# Fitting a nanobody to citrate lyase acyl carrier protein

The target was the citrate lyase acyl carrier protein from Bacillota, possibly a single domain of it. The binding site lay mostly on its β-strands and extended onto nearby loop and helix residues, mixing hydrophobic side chains with polar and charged ones.

Target sequence: MRVTRTAKAGTLESNDIFIMVSPSEAEGVTLELQSIVLAQFGRQIRETILRTVAARGVTQISILAQDRGALDYTIEARVETALDRALAEPGVIL

Starting nanobody (VHH): QVQLVESGGGLVQPGGSLRLSCAASGFTFKKSSMTWVRQAPGKGPEWIAVISSGGNTIRTDSTKGRFTISRDNAKNTLYLQMTSLKPEDTALYYCAKSLVTTDGDDREYRGPGTQVTVSS

Backbone model:
């Protein structure tokens, strides 16, 4: 499955993570990650994002993530919301 | 080598405007996301705004929509348009980019910054 439009979730505020998902030119998942705790938790944050993307069956996507100390469940929620928005069909409410 | 050089700061009266520039070199600017960060004396860094390679943006709520990030890929330049400046906006402003690998070898590159001072 691939993402065909850009969508956003989250904010740049404390204890949140901003997630932007965009179409990718190539197969695979690309992630740009910045975090105020990058040195300590960068691997864990990256793994949470990538796991959430994989759980949705998305294999072609570009992701921008800006973390201000989000807990794992917040990270998962923001990624899910961004994907929901990027994959939603316009004008269809089901 | 990644190089980021900011300019456009200075002393301005409350209510004034400034446009900050960040000249970038040493990497493929058009494929990179870019960030403006500010740091006031005695405070931690505050991420003001981010712009993706495709031009999509997000900005912090703390500036109440007064600051707009933009980029010119033909000139390898990042901008921050600041309006309605207030004394609390006084800070060192710098641009940054991150390089994140799948192996977790994360780096942040930043410039030396440009000082913005808002005072009557």
């Amino acid at each position: 499955m691939r993402v065909t439009r850009t969508a956003k979730a989250g904010t740049l505020e404390s204890n949140d993570i901003f997630i932007m998902v965009s179409p990718s030119e190539a197969e695979g998942v690309t992630l740009e990650l910045q975090s105020i705790v990058l040195a300590q938790f960068g691997r864990q944050i990256r793994e949470t994002i990538l796991r959430t993307v994989a759980a949705r069956g998305v294999t072609q996507i570009s992701i921008l993530a800006q973390d201000r100390g989000a807990l794992d469940y917040t990270i998962e929620a923001r990624v899910e919301t961004a994907l929901d928005r990027a994959l939603a069909e316009p004008g269809v409410i089901l | 080598q990644v190089q980021l050089v900011e300019s456009g700061g200075g002393l301005v009266q409350p209510g004034g405007s400034l446009r900050l520039s960040c000249a970038a070199s040493g990497f493929t600017f058009k494929k990179s996301s870019m960030t403006w960060v500010r740091q006031a004396p005695g405070k931690g860094p505050e991420w003001i705004a981010v712009i993706s390679s495709g031009g999509n943006t997000i900005r912090t709520d703390s500036t109440k929509g007064r600051f707009t990030i933009s980029r010119d890929n033909a000139k390898n330049t990042l901008y921050l348009q600041m309006t309605s400046l207030k004394p609390e906006d006084t800070a060192l402003y710098y641009c940054a980019k991150s390089l994140v690998t799948t192996d977790g070898d994360d780096r942040e590159y930043r410039g030396p910054g440009t000082q913005v001072t808002v005072s009557s």

All structures and outcomes here were computed, so they describe how good an interface looked in a prediction and rest on no experiment. Residues are numbered sequentially along each chain, without an antibody numbering scheme. Each candidate was built from and compared with the template, meaning the best design at that point.

## CDR2 near target M20

The first candidate carried N56F in CDR2 and was predicted to bind worse than the starting design. Binder N56 had rested against target T6 and M20. A phenyl ring can be a good partner for methionine, but this complex could not be modelled reliably, leaving no new contacts to interpret.

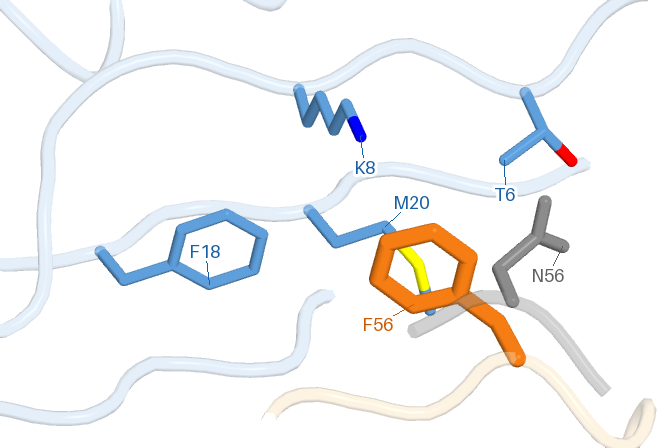
N56F beside target T6, K8, F18 and M20, with the old side chain in gray, the new one in orange and target residues in blue. Dashes in these pictures mark polar contacts in a single prediction; a bond that most other predictions lack is treated as absent in the text.

S52F, in the same loop, scored below the template. The small serine had touched target M20, and with phenylalanine there was no dependable binding arrangement. The ring may have needed more room than the site offered. The starting design remained the template.

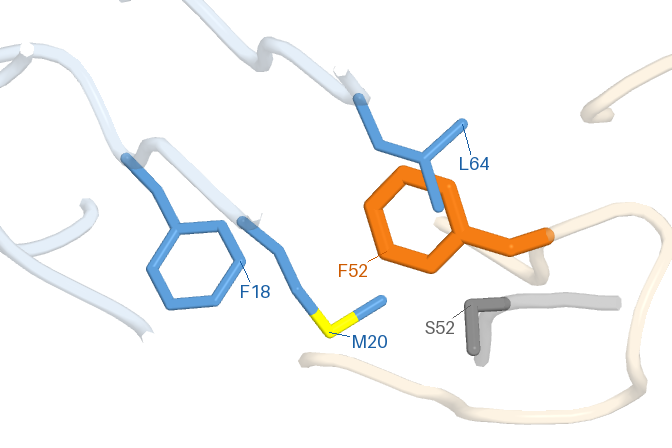
S52F with target F18, M20 and L64.

## CDR3 beside target E32 and Q34

S98A in CDR3 came out ahead in the prediction and was carried forward. Serine had only grazed target E32, L33 and Q34, whereas alanine settled against E32 and Q34. Binder T35 also gained a hydrogen bond to target Q34. Burying a hydroxyl without a good partner is costly, so removing it plausibly let the loop sit more snugly on this strand.

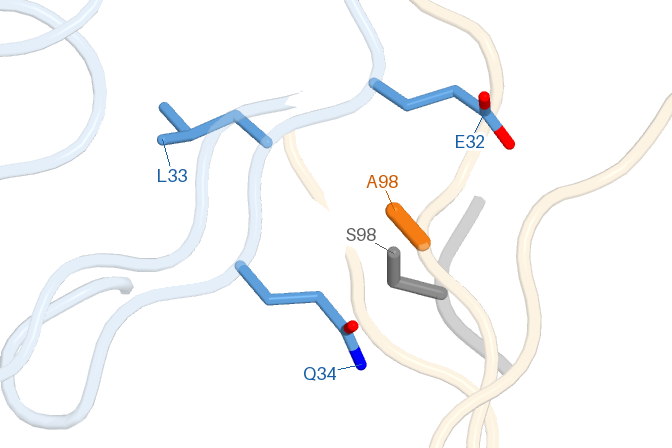
S98A with target E32, L33 and Q34.

## Across the CDR loops

A candidate combining N56W and R59V in CDR2 was predicted to bind far worse. In the template, binder N56 lay against target K8 and M20, while binder R59 only brushed target L12. No trustworthy complex emerged. Together with N56F, this suggested that position 56 tolerated aromatic bulk poorly, although R59V could have contributed.

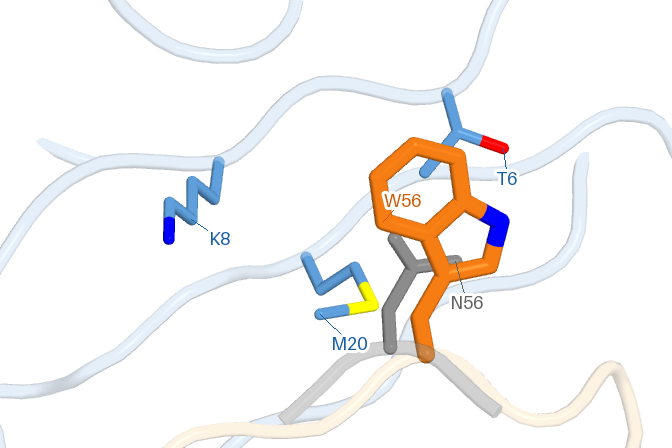
N56W with target T6, K8 and M20.

K31H in CDR1 and V100Y in CDR3, made together, scored below the template. Both lysine and histidine at position 31 made only marginal contact with target E32, and tyrosine skimmed target L31 and E32 just as valine had. The contacts did not explain the decline, and neither replacement could be singled out.

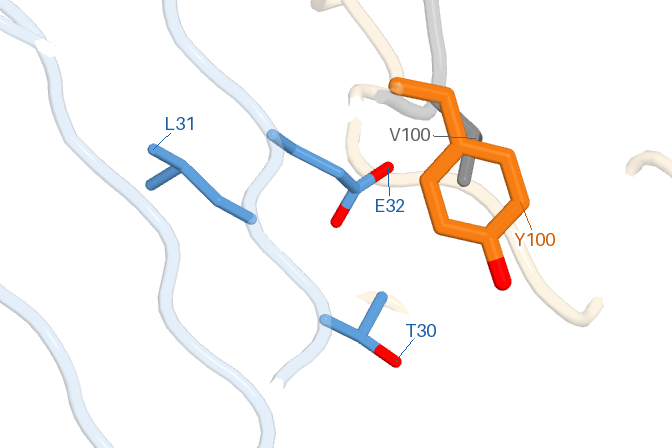
V100Y with target T30, L31 and E32.

A96R, at the base of CDR3, was predicted to destabilize the complex severely. Alanine had scarcely reached target Q34, and the arginine version could not be placed with confidence. A long, charged side chain at the root of the loop may have disturbed how CDR3 was held.

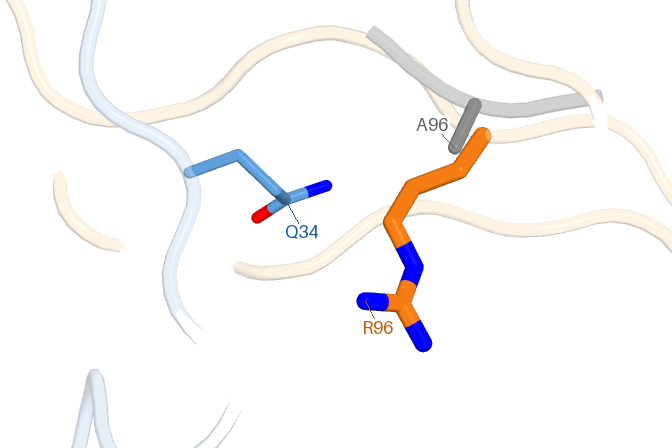
A96R with target Q34.

S33W in CDR1 came out behind in the prediction. Serine had hydrogen-bonded to target E32 through both backbone and side chain, and had touched target L64. Tryptophan spread across target M20, E32, Q34, L64, A65 and Q66, but the nanobody sat differently and those hydrogen bonds were gone. The broader contact apparently did not make up for a well-placed polar anchor. The template still carried only S98A.

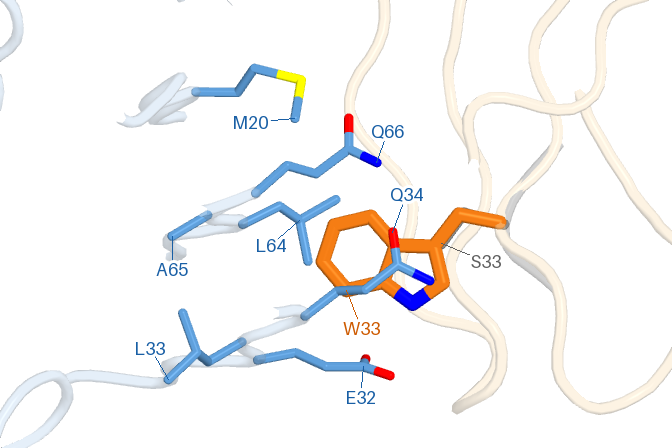
S33W with target M20, E32, Q34, L64, A65 and Q66, the old binder overlaid on the new pose.

With L99I in CDR3, predicted binding was essentially unchanged. Leucine had made faint contact with target L31, while isoleucine formed a backbone-to-backbone hydrogen bond with target L33 and leaned on target L38. However, the salt bridge between binder D106 and target R46 disappeared. The gains and the loss may have cancelled, and the replacement was not kept.

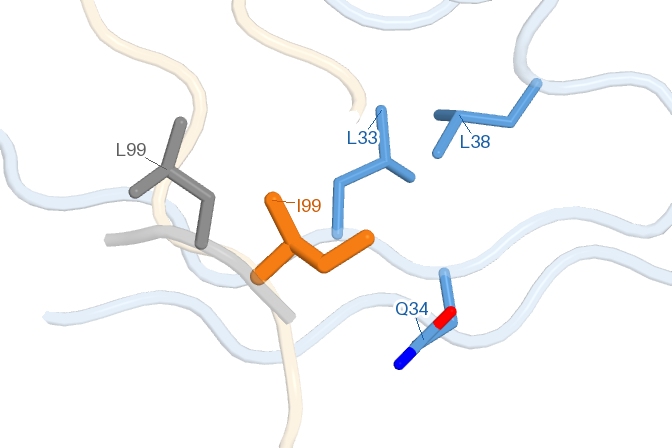
L99I with target L33, Q34 and L38.

R59K in CDR2 scored about level with the template, which kept its arginine. Either residue only brushed target L12. Exchanging one long, positive side chain for another seemed to matter little at such a peripheral position.

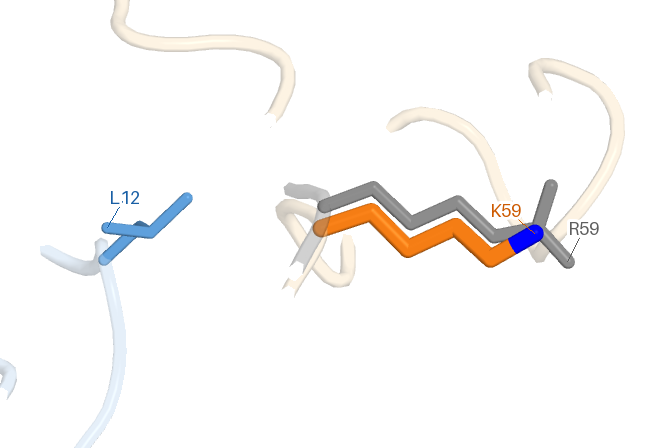
R59K with target L12.

V100I in CDR3 was expected neither to help nor to hurt, and was not adopted. Valine had lightly touched target L31 and E32, and isoleucine added only an equally faint contact with target T30. Both side chains are hydrophobic and branch at the β-carbon, which probably made them interchangeable here.

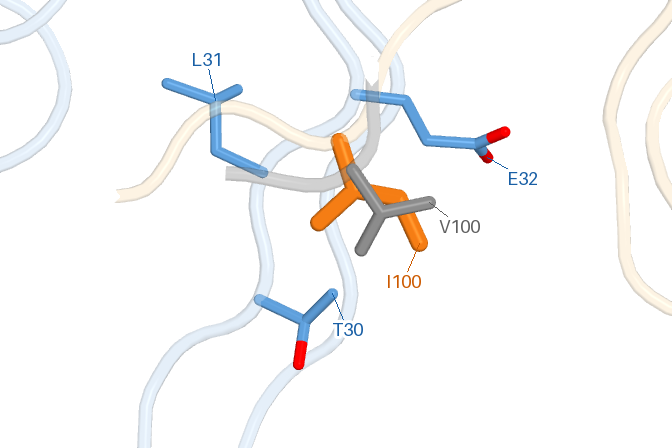
V100I with target T30, L31 and E32.

## The target's L12 and F18 patch and its L31 strand

The pair I58F in CDR2 and T101V in CDR3 was predicted to bind better, and both entered the template. Phenylalanine kept isoleucine's contacts with target L12 and F18 and also reached target T11. Valine preserved threonine's backbone-to-backbone hydrogen bond with target L31. It gave up a further hydrogen bond to that backbone but nestled against target L31, L33 and R46. Having a methyl where threonine has a hydroxyl plausibly suited those leucines.

Elsewhere, the backbone of binder P45 gained a hydrogen bond to target R68, binder W47 reached target L12, and binder V50 shifted from target L12 to F18. Binder S52 lost its contact with target M20, and binder D61 its backbone hydrogen bond to target E13. Since the replacements arrived together, neither could be credited alone.

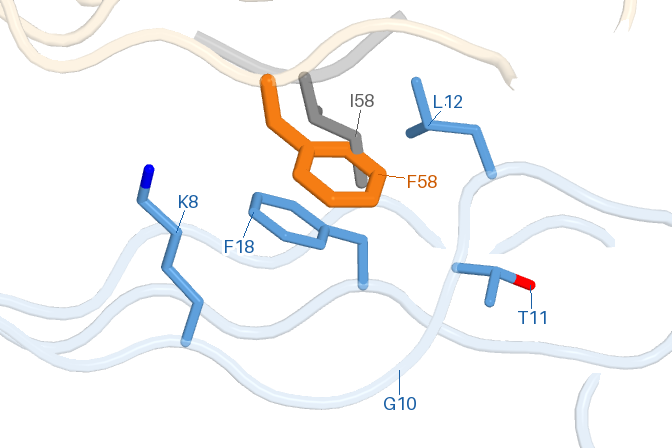
I58F with target T11, L12 and F18.

L99N in CDR3 was predicted to stabilize the complex and was kept. In this template, leucine already had a backbone-to-backbone hydrogen bond with target L33 and lay against target L38. Asparagine retained the bond and let go of L38. Binder V50 gained contact with target L64 and binder T102 with target L50, while binder E108 lost contact with target Q34. The contacts at position 99 did not explain the improvement, which may have come from those surrounding adjustments.

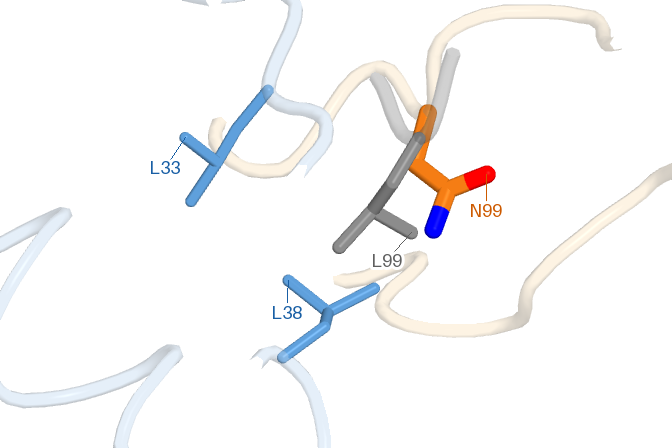
L99N with target L33 and L38.

V100E scored far below the new template. Valine had grazed target T30, L31 and E32, and glutamate grazed only T30 and L31. Its neighbours lost more: binder V101 came away from target L33, and binder T102 lost both its contact with target T30 and its hydrogen bond to the target L31 backbone. A negative charge near target E32, combined with the loss of β-branching, may have pushed this stretch of CDR3 out of place.

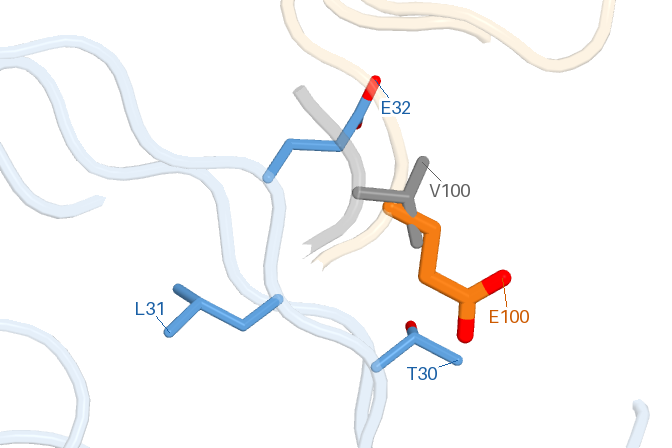
V100E with target T30, L31 and E32.

S32A in CDR1 made no clear difference to the prediction, so serine stayed. Both residues sat at the very edge of contact with target E32, suggesting that the hydroxyl contributed little.

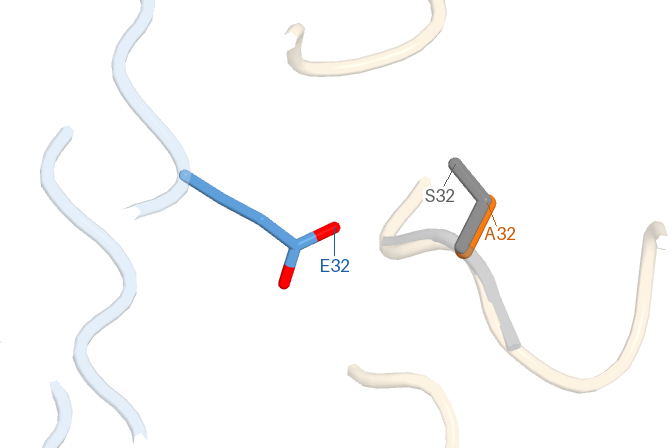
S32A with target E32.

F58Y in CDR2 was expected to hurt binding. Tyrosine touched target T11, L12 and F18, just as phenylalanine had, so the contacts offered no explanation. The added hydroxyl might have been awkward to accommodate at the tip of a rigid ring.

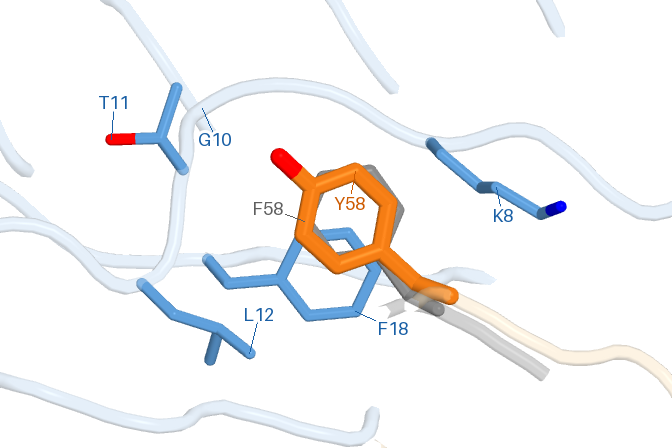
F58Y with target T11, L12 and F18.

The V100L candidate came out behind in the prediction. Leucine made the same light contacts as valine with target T30, L31 and E32, but binder T102 lost its hydrogen bond to the target L31 backbone and its contact with target L50. Isoleucine had been tolerated on an earlier template, so shape seemed to matter beyond hydrophobicity. β-branched residues favor an extended backbone, which could have kept CDR3 aligned with the target strand.

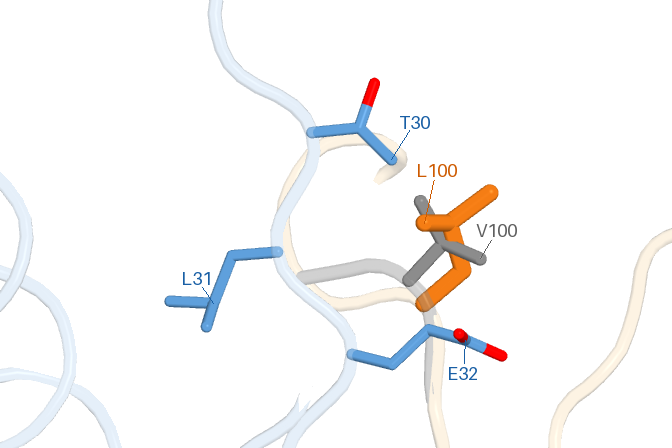
V100L with target T30, L31 and E32.

## CDR1 and CDR2 against the target's strands

V50M in CDR2 was predicted to bind worse. Methionine met the same target residues as valine: F18, L64 and Q66. Nearby, binder T35 lost its hydrogen bond to target Q66, and binder W47 lost contact with target L12 and S35. The longer side chain may have crowded the interface and held its neighbours away.

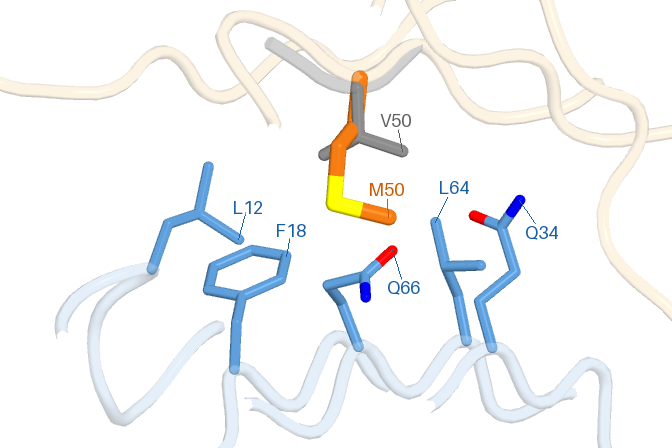
V50M with target L12, F18, L64 and Q66.

S32D in CDR1 fell far behind in the prediction, leaving the template unchanged. Serine had only skimmed target E32, and aspartate yielded no reliable model of the complex. Since alanine had been tolerated, the likely problem was the new carboxylate close to that target glutamate.

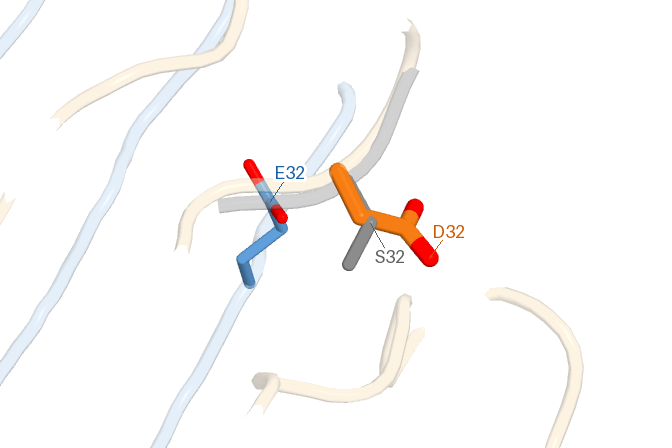
S32D with target E32.

F58Q in CDR2 scored above the template and was adopted. Glutamine kept the contacts with target L12 and F18 but no longer reached target T11. Binder W47 gained a hydrogen bond to the backbone of target D67, while binder T60 lost contact with target L12. An aromatic ring was evidently unnecessary here. Glutamine's flexible chain may have covered the hydrophobic patch while positioning its polar end more freely than tyrosine could.

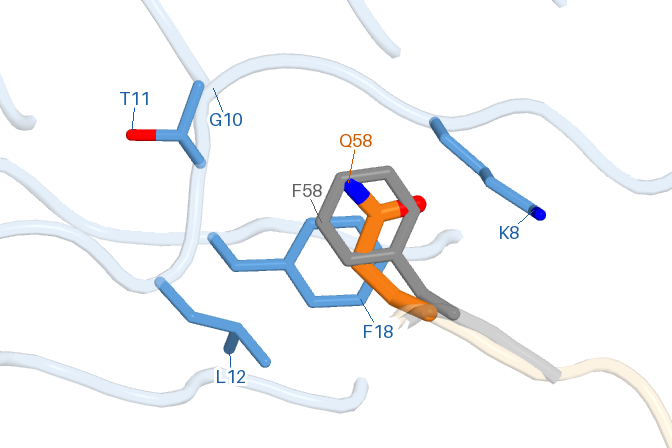
F58Q with target T11, L12 and F18.

## The interface as a whole

The F58Q candidate was the best overall and was predicted to bind far better than the starting nanobody. Relative to the start, it carried I58Q (by way of phenylalanine), S98A, L99N and T101V.

Final nanobody: QVQLVESGGGLVQPGGSLRLSCAASGFTFKKSSMTWVRQAPGKGPEWIAVISSGGNTQRTDSTKGRFTISRDNAKNTLYLQMTSLKPEDTALYYCAKANVVTDGDDREYRGPGTQVTVSS

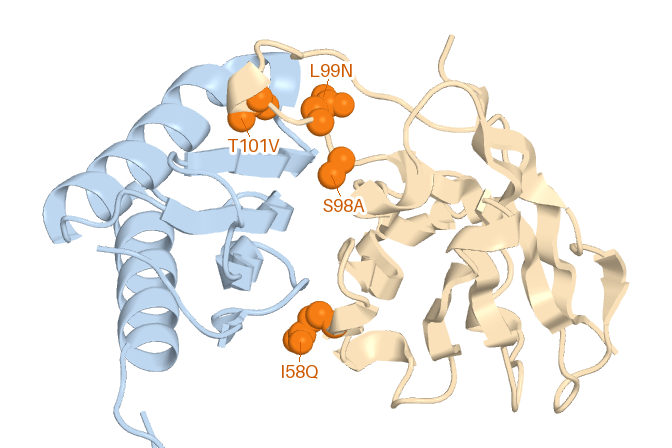
The final complex, with the target in pale blue, the binder in pale orange and the side chains that differ from the start as orange spheres.

The predictions favored a CDR3 lying along the target strand, with binder N99 and V101 paired through their backbones to target L33 and L31. The preferred side chains were a small alanine at 98, asparagine over leucine at 99, and a β-branched hydrophobic residue at 100. Valine at 101 fitted against the target's leucines, though it was never tested alone. Binder T102 added a hydrogen bond to the target L31 backbone, and binder D106 a salt bridge to target R46.

Across the rest of the site, the favored design used small polar residues as anchors, with binder S33 bonded to target E32 and binder T35 to target Q34 and Q66. The binder's framework W47 covered target L12, Q34, S35, I36 and R68. In CDR2, the predictions preferred compact valine to methionine at 50, and glutamine to either aromatic residue tried at 58.

They disfavored candidates with large aromatics at binder positions 33, 52 or 56, arginine at 96, or acidic residues at 32 or 100, near target E32. Positions 32, 96 and 100 hardly touched the target, yet single replacements there caused some of the largest predicted losses, so light contact did not mean that a position was free to vary.